Biochemist: The target is a VCBS repeat-containing protein from a Chitinophagaceae bacterium.

Target sequence: MIDARLNNNRVKGFSEQRLPESMYELFDFVDDNKQVKQLGRGDYYLIGKRYKISDNTIGLLMFGSDDKISTSSQLFVWDIKAGKIVQTVYLAASYGDEEGFSNAISYLEDVNGDKKMDIVNITCSSDYSSKKKYQVASTIYVFNGQRFIATKQKADLKKYPAQCK

Starting minibinder: ERFGLRLSAVRVTRRGDSYIAEVQSDDGETQEILMSERFVERLMRDPEFRQDIVNFLVRVFGVSEDAAREYIELLRRVLRVIRRQ

Folding the sequences together gives this model.
């Protein structure tokens, strides 16, 4: 389970090693829509686990914090042959105050039997003004050989529980 | 693991304080490399920074030291081509 919630200023599954600001530009890339993606100035990042997604693809987990209000965990998808990042996937995010919250988490495993890592992303949210207790949404991403692609398949919430607390 | 970039065609577009270099890879696919002017200058002028990048790529992405050095040299070649235009 990939999370973005802080516990004693730590995030489960990440090292205490901060990404040095001098290395931020290694994570800049141009996406498929020709948009420049860059790490936020003033944010801090923690380096997480490396995943072998395929023979040509590495995923690097990275935690980012906007100073206690908003946190996220992202997977940076690196194409080895191209020597660059080709995608980011938001795996987890945490935002909350006394009027509402949103918490997203992910499970990284093979969910369709193809022996490749898939992503099960689950979001739980509450809006104080709506009087609904919780809304739960899920997205399953599968790797197509180059990128993770969102599917229409819904997650089994008994196997992949949401984190609504 | 090894990075593989080959300079057979380079097209450069400036976007803000950055360059987007389109280079053709060994398999004929176009790849895009994004570099800021500051990163370019530091990469060219600071051997300690180049070593820091090599060490980072090896430790964090798990590539070989030789592959990391080859990647740095490819980036420097792209930059030299850009600056001669």

Structural biologist: Every structure, and every gain, loss or neutral effect, is computed rather than measured.

Biochemist: The binder's V60, in helix 2, rests against the target's I47 and L60, and its backbone hydrogen-bonds to R50. Should V60T be considered a gain-of-binding variant?

Structural biologist: No, predicted binding is neutral, so the starting design stays. Threonine keeps both packing contacts, probably because it shares valine's branched shape, though the hydrogen bond disappears.

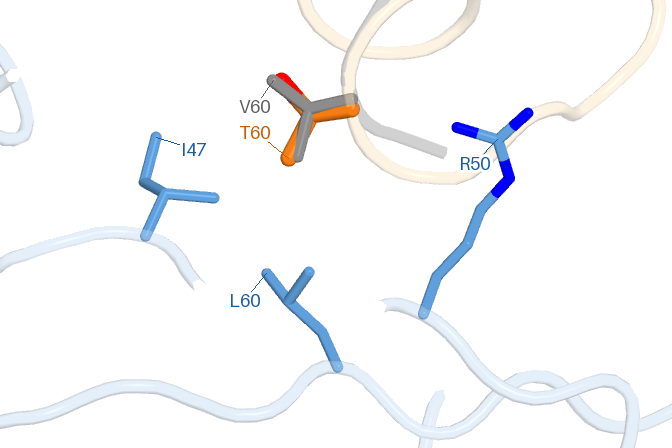
V60T, with the old side chain gray, the new one orange, and target residues I47, R50 and L60 blue. Only one of the repeated predictions is pictured each time, with dashes for its possible hydrogen bonds; the text goes by what most predictions agree on, which may be fewer bonds.

Biochemist: The binder's Q31 touches target A82, while its F61 sits against target F27, L60 and W78. Does Q31E/F61V cost us anything in binding?

Structural biologist: No, modelled binding holds, but the pair is not kept. E31 adds a salt bridge to target K84, while V61 retains only W78. The new charge pair may offset the lost packing.

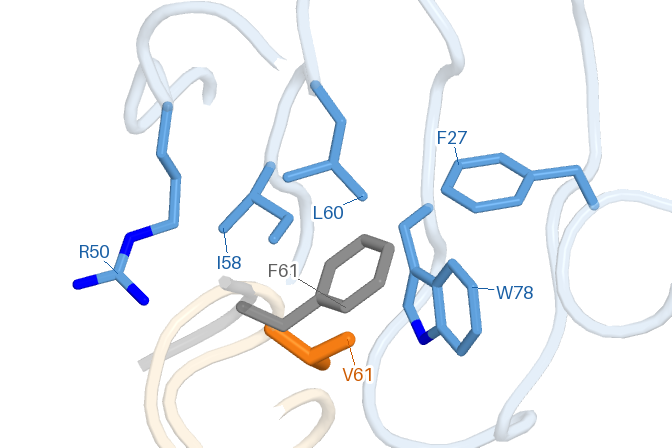
F61V beside target F27, L60 and W78.

Biochemist: Does F3L/D52Q/F61Y improve complementarity? Besides F61, it replaces the binder's F3, which lies against target W78 and G83, and D52, which grazes target M23.

Structural biologist: No, predicted binding worsens. L3 makes only glancing contacts, Q52 stays marginal, and Y61 loses target F27. A smaller loop residue or a hydroxyl in a greasy patch could be responsible.

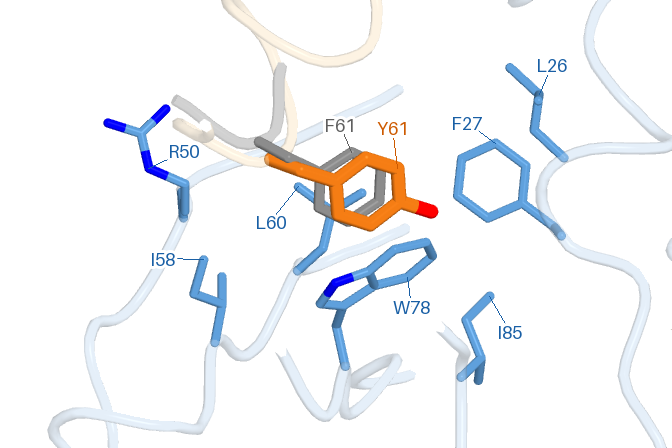
F61Y among target F27, I58, L60 and W78.

Biochemist: The binder's loop residue L5 touches target A82, and its Y71, in helix 3, touches target G83. Is L5I/Y71F a gain-of-binding variant?

Structural biologist: No, computed binding falls sharply. No reliable bound arrangement emerges, so there are no contacts to show which of these conservative replacements matters.

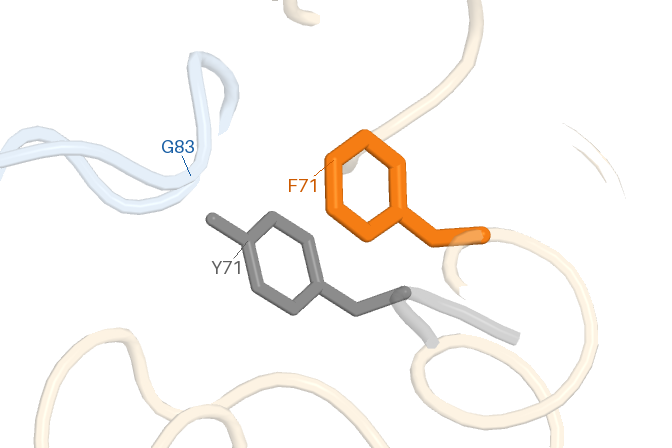
Y71F laid onto the earlier design's pose, near target G83.

Biochemist: The binder's D66, also in helix 3, has no consistent target contact. Does D66E cost us anything?

Structural biologist: No cost is predicted, nor any gain. Glutamate keeps the charge and likewise finds no steady partner.

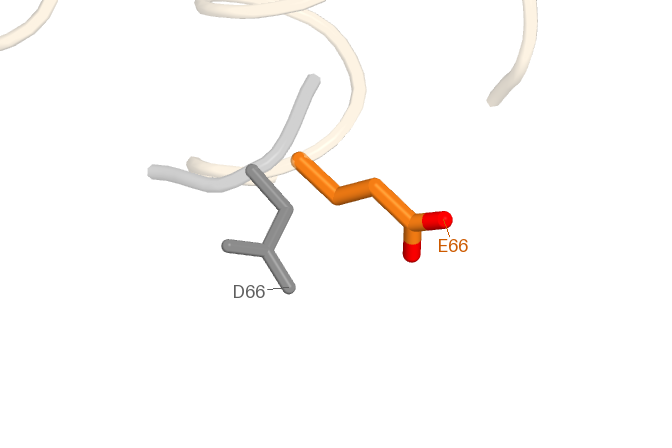
D66E, with no target residue near enough to draw.

Biochemist: The binder's I20, in strand 2, leans on target V30. Does I20L improve the fit?

Structural biologist: No, expected binding is unchanged. Leucine only brushes V30, suggesting that close packing here is dispensable.

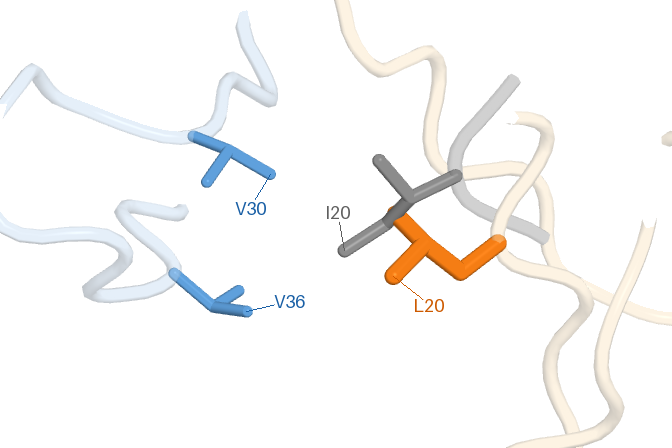
I20L near target V30 and V36.

Biochemist: On that same binder strand, E22 makes no lasting target contact. Should E22D count as a gain?

Structural biologist: No, it is predicted to be neutral. The shorter acid makes no lasting contact either.

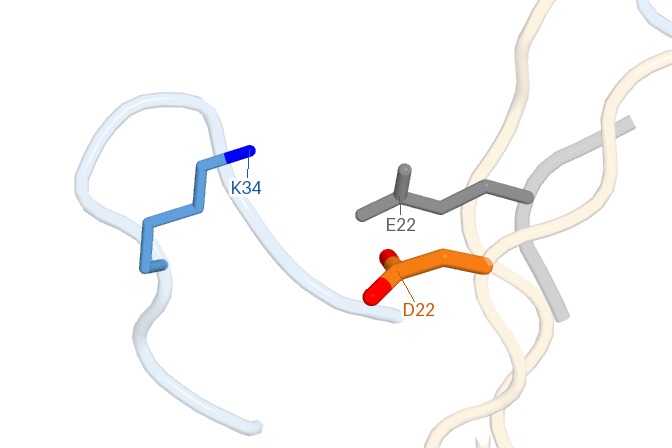
E22D near target K34.

Biochemist: R2V/I20M replaces the binder's R2, which skims target I80, and I20, the partner of target V30. Does it cost us binding?

Structural biologist: Yes, the predicted loss is large. The binder cannot be placed with confidence, leaving the cause unresolved. The starting design remains the best so far.

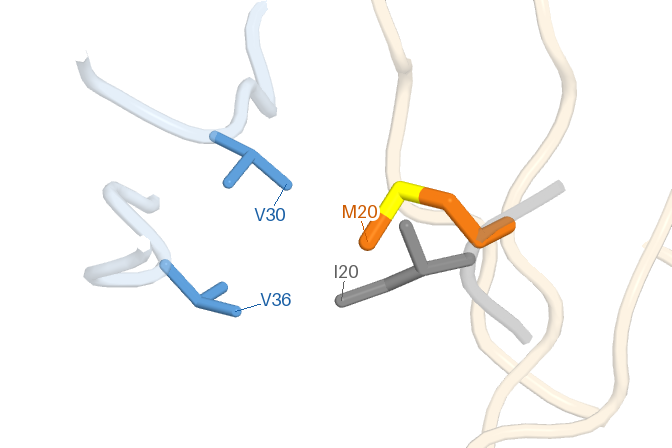
I20M laid onto the earlier design's pose, beside target V30 and V36.

Biochemist: F3R/Y71N removes two binder rings, the first touching target W78 and G83, the second G83. Does it improve complementarity?

Structural biologist: Yes, predicted binding improves, making this the best design so far. R3 merely grazes target K81, while N71 keeps G83 and hydrogen-bonds to the backbone of target I80. Binder F61 and V63 pick up target I58 and I80 respectively, though binder F56 loses target I47 and V60 loses its hydrogen bond. A short amide may suit this target loop, but neither replacement can be credited alone.

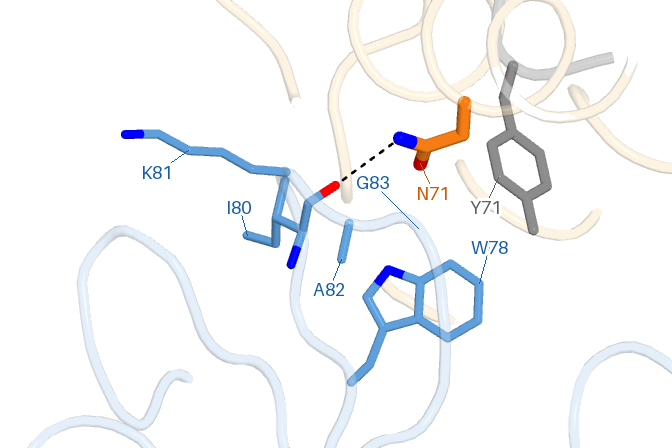
Y71N beside target I80, K81 and G83.

Biochemist: With that pair carried forward, binder Q31 touches target K84, and binder R59 hydrogen-bonds to target Q17 and, through its backbone, R50. Is Q31M/R59Q a gain-of-binding variant?

Structural biologist: No, modelled binding drops steeply, with no dependable pose. Losing arginine's reach or charge might matter, but I cannot separate that from the methionine's effect.

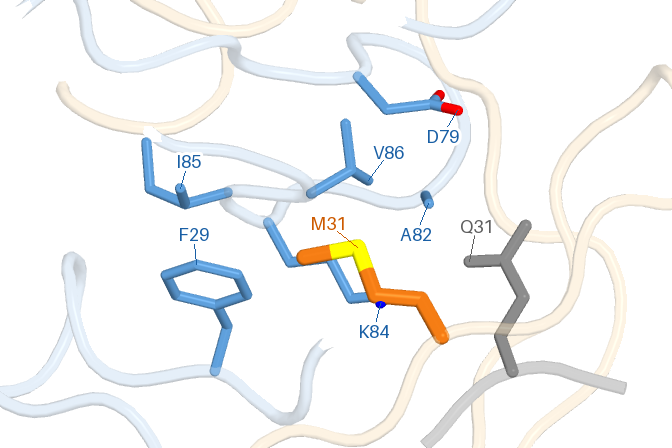
Q31M laid onto the earlier design's pose, near target A82 and K84.

Biochemist: The binder's new R3 only brushes target K81. Does R3I cost us anything?

Structural biologist: Yes, a great deal of predicted binding is lost, and the pose becomes uncertain. Arginine's faint contact does not explain so large an effect. R3 stays.

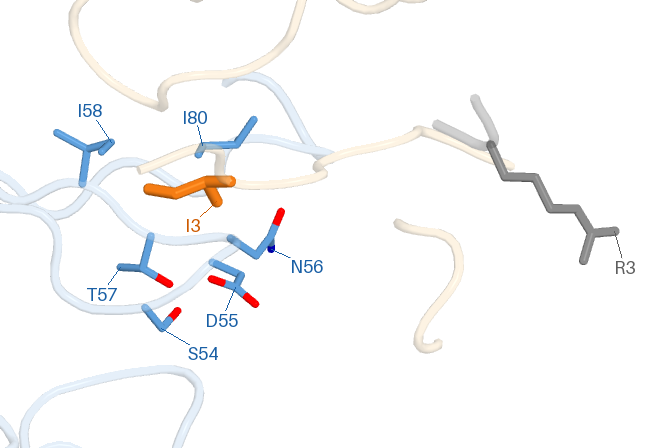
R3I laid onto the earlier design's pose, near target D55, I58 and I80.

Biochemist: The binder's M35, in strand 3, has no steady partner on the target. Does M35R improve complementarity?

Structural biologist: Yes, computed binding improves, and this becomes the best design so far. R35 hydrogen-bonds to the backbones of target E25, L26, D28 and G83 and lies against L26. Binder N71 also gains a bond to target K81's backbone, although binder E32 loses target V30. Arginine's length and multiple hydrogen-bond donors probably let it bridge carbonyls on separate target segments, which methionine cannot do.

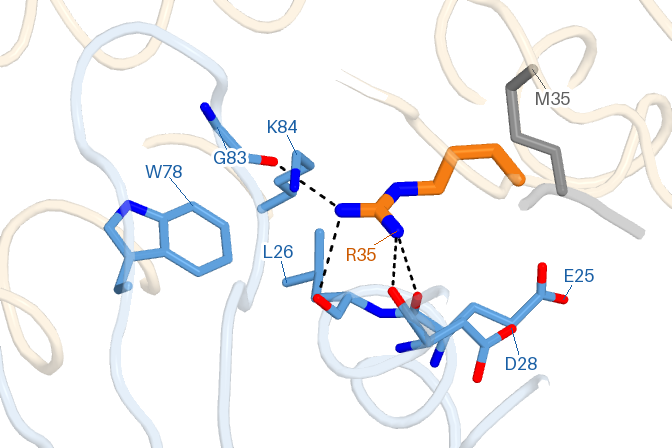
M35R among target E25, L26, D28 and G83.

Biochemist: In that binder, E22 still lacks a partner, I33 touches target K84, and I53 touches target M23 and L26. Should E22T/I33F/I53V be considered a gain-of-binding variant?

Structural biologist: Yes, it gains predicted binding, and all three replacements are carried forward. F33 spans target A82 and K84, V53 keeps both partners, and T22 has none. Binder E32 regains target V30, while R35 gives up its bond to target L26. The ring's broader surface may help, though its contribution is not isolated.

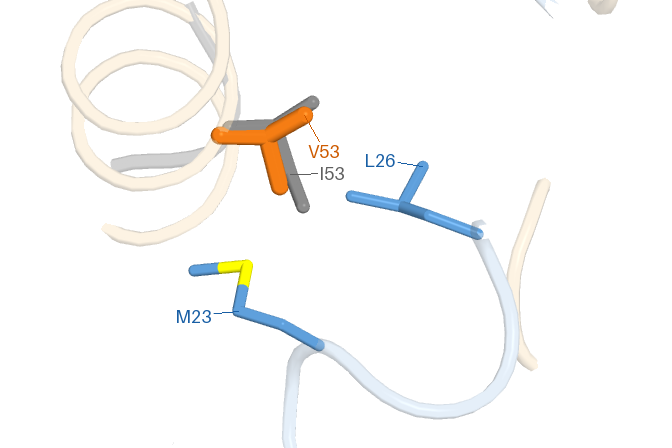
I53V beside target M23 and L26.

Biochemist: Binder R2 now has no steady contact, E32 touches target V30 and forms a salt bridge with K34, and F61 nestles among target F27, I58, L60, W78 and I85. Does R2I/E32L/F61M cost us binding?

Structural biologist: No, expected binding holds, but the variant is not adopted. I2 stays unengaged, L32 loses the salt bridge, and M61 keeps target F27, L60 and W78. Binder R3 takes over from N71 in bonding to target K81's backbone. Flexible methionine may fill enough of the hydrophobic patch.

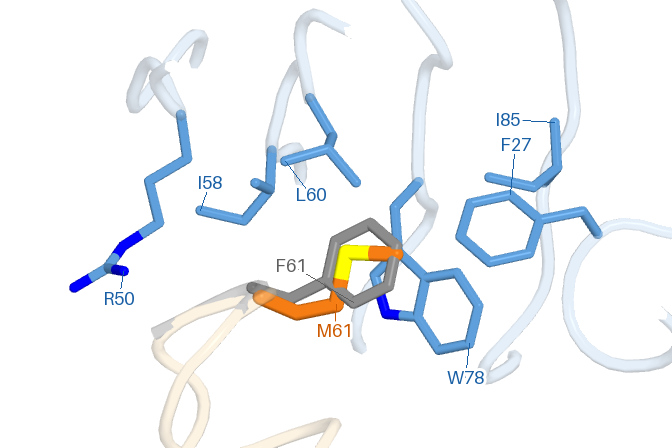
F61M among target F27, I58, L60, W78 and I85.

Biochemist: The binder's L34, in strand 3, lies against target D28, F29 and V36. Does L34Y improve complementarity?

Structural biologist: No, predicted binding is unchanged, so leucine stays. Tyrosine trades target F29 for Q38, and binder F33 loses target A82, apparently an even exchange.

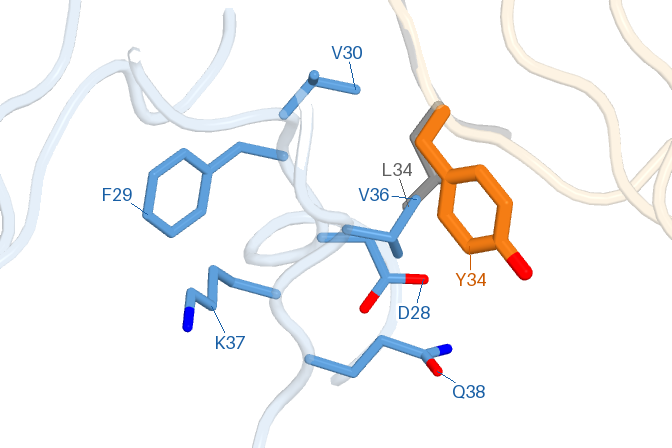
L34Y beside target D28, F29, V36 and Q38.

Biochemist: Which design is best overall?

Structural biologist: The one combining F3R/Y71N, M35R and E22T/I33F/I53V. It is predicted to bind far better than the start, with a confidently modelled interface.

Its sequence: ERRGLRLSAVRVTRRGDSYIATVQSDDGETQEFLRSERFVERLMRDPEFRQDVVNFLVRVFGVSEDAARENIELLRRVLRVIRRQ

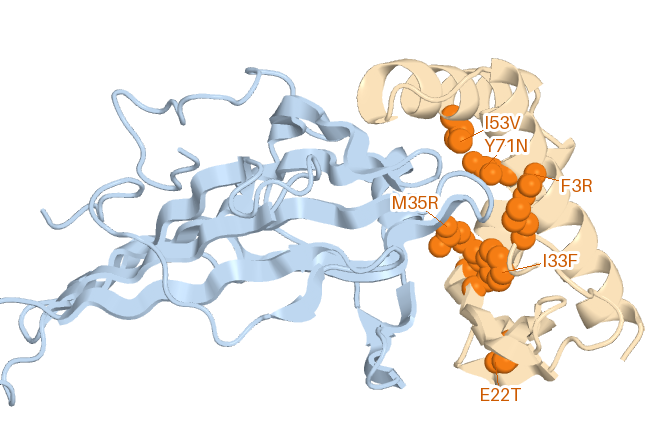
The final complex, with the target pale blue, the binder pale orange, and side chains that differ from the start as orange spheres.

Biochemist: What does this target want from a binder?

Structural biologist: The predictions favor a hydrophobic face on helix 2, where V53, F56, L57, V60 and F61 cover the target's patch around M23, L26, F27, L60 and W78. Smaller nonpolar residues at binder position 61 appear in neutral variants, whereas tyrosine appears in a worse one.

Along binder strand 3, they favor arginine at 35 to reach the target's backbone, the only gain traced to a single replacement, beside bulky side chains at 33 and 34. Near the target's loop from I80 to G83, they prefer the polar pair R3 and N71 to the original rings.

They argue against isoleucine at binder position 3, and for caution with L5I/Y71F, R2V/I20M and Q31M/R59Q, whose large predicted losses cannot be assigned to either member of each pair.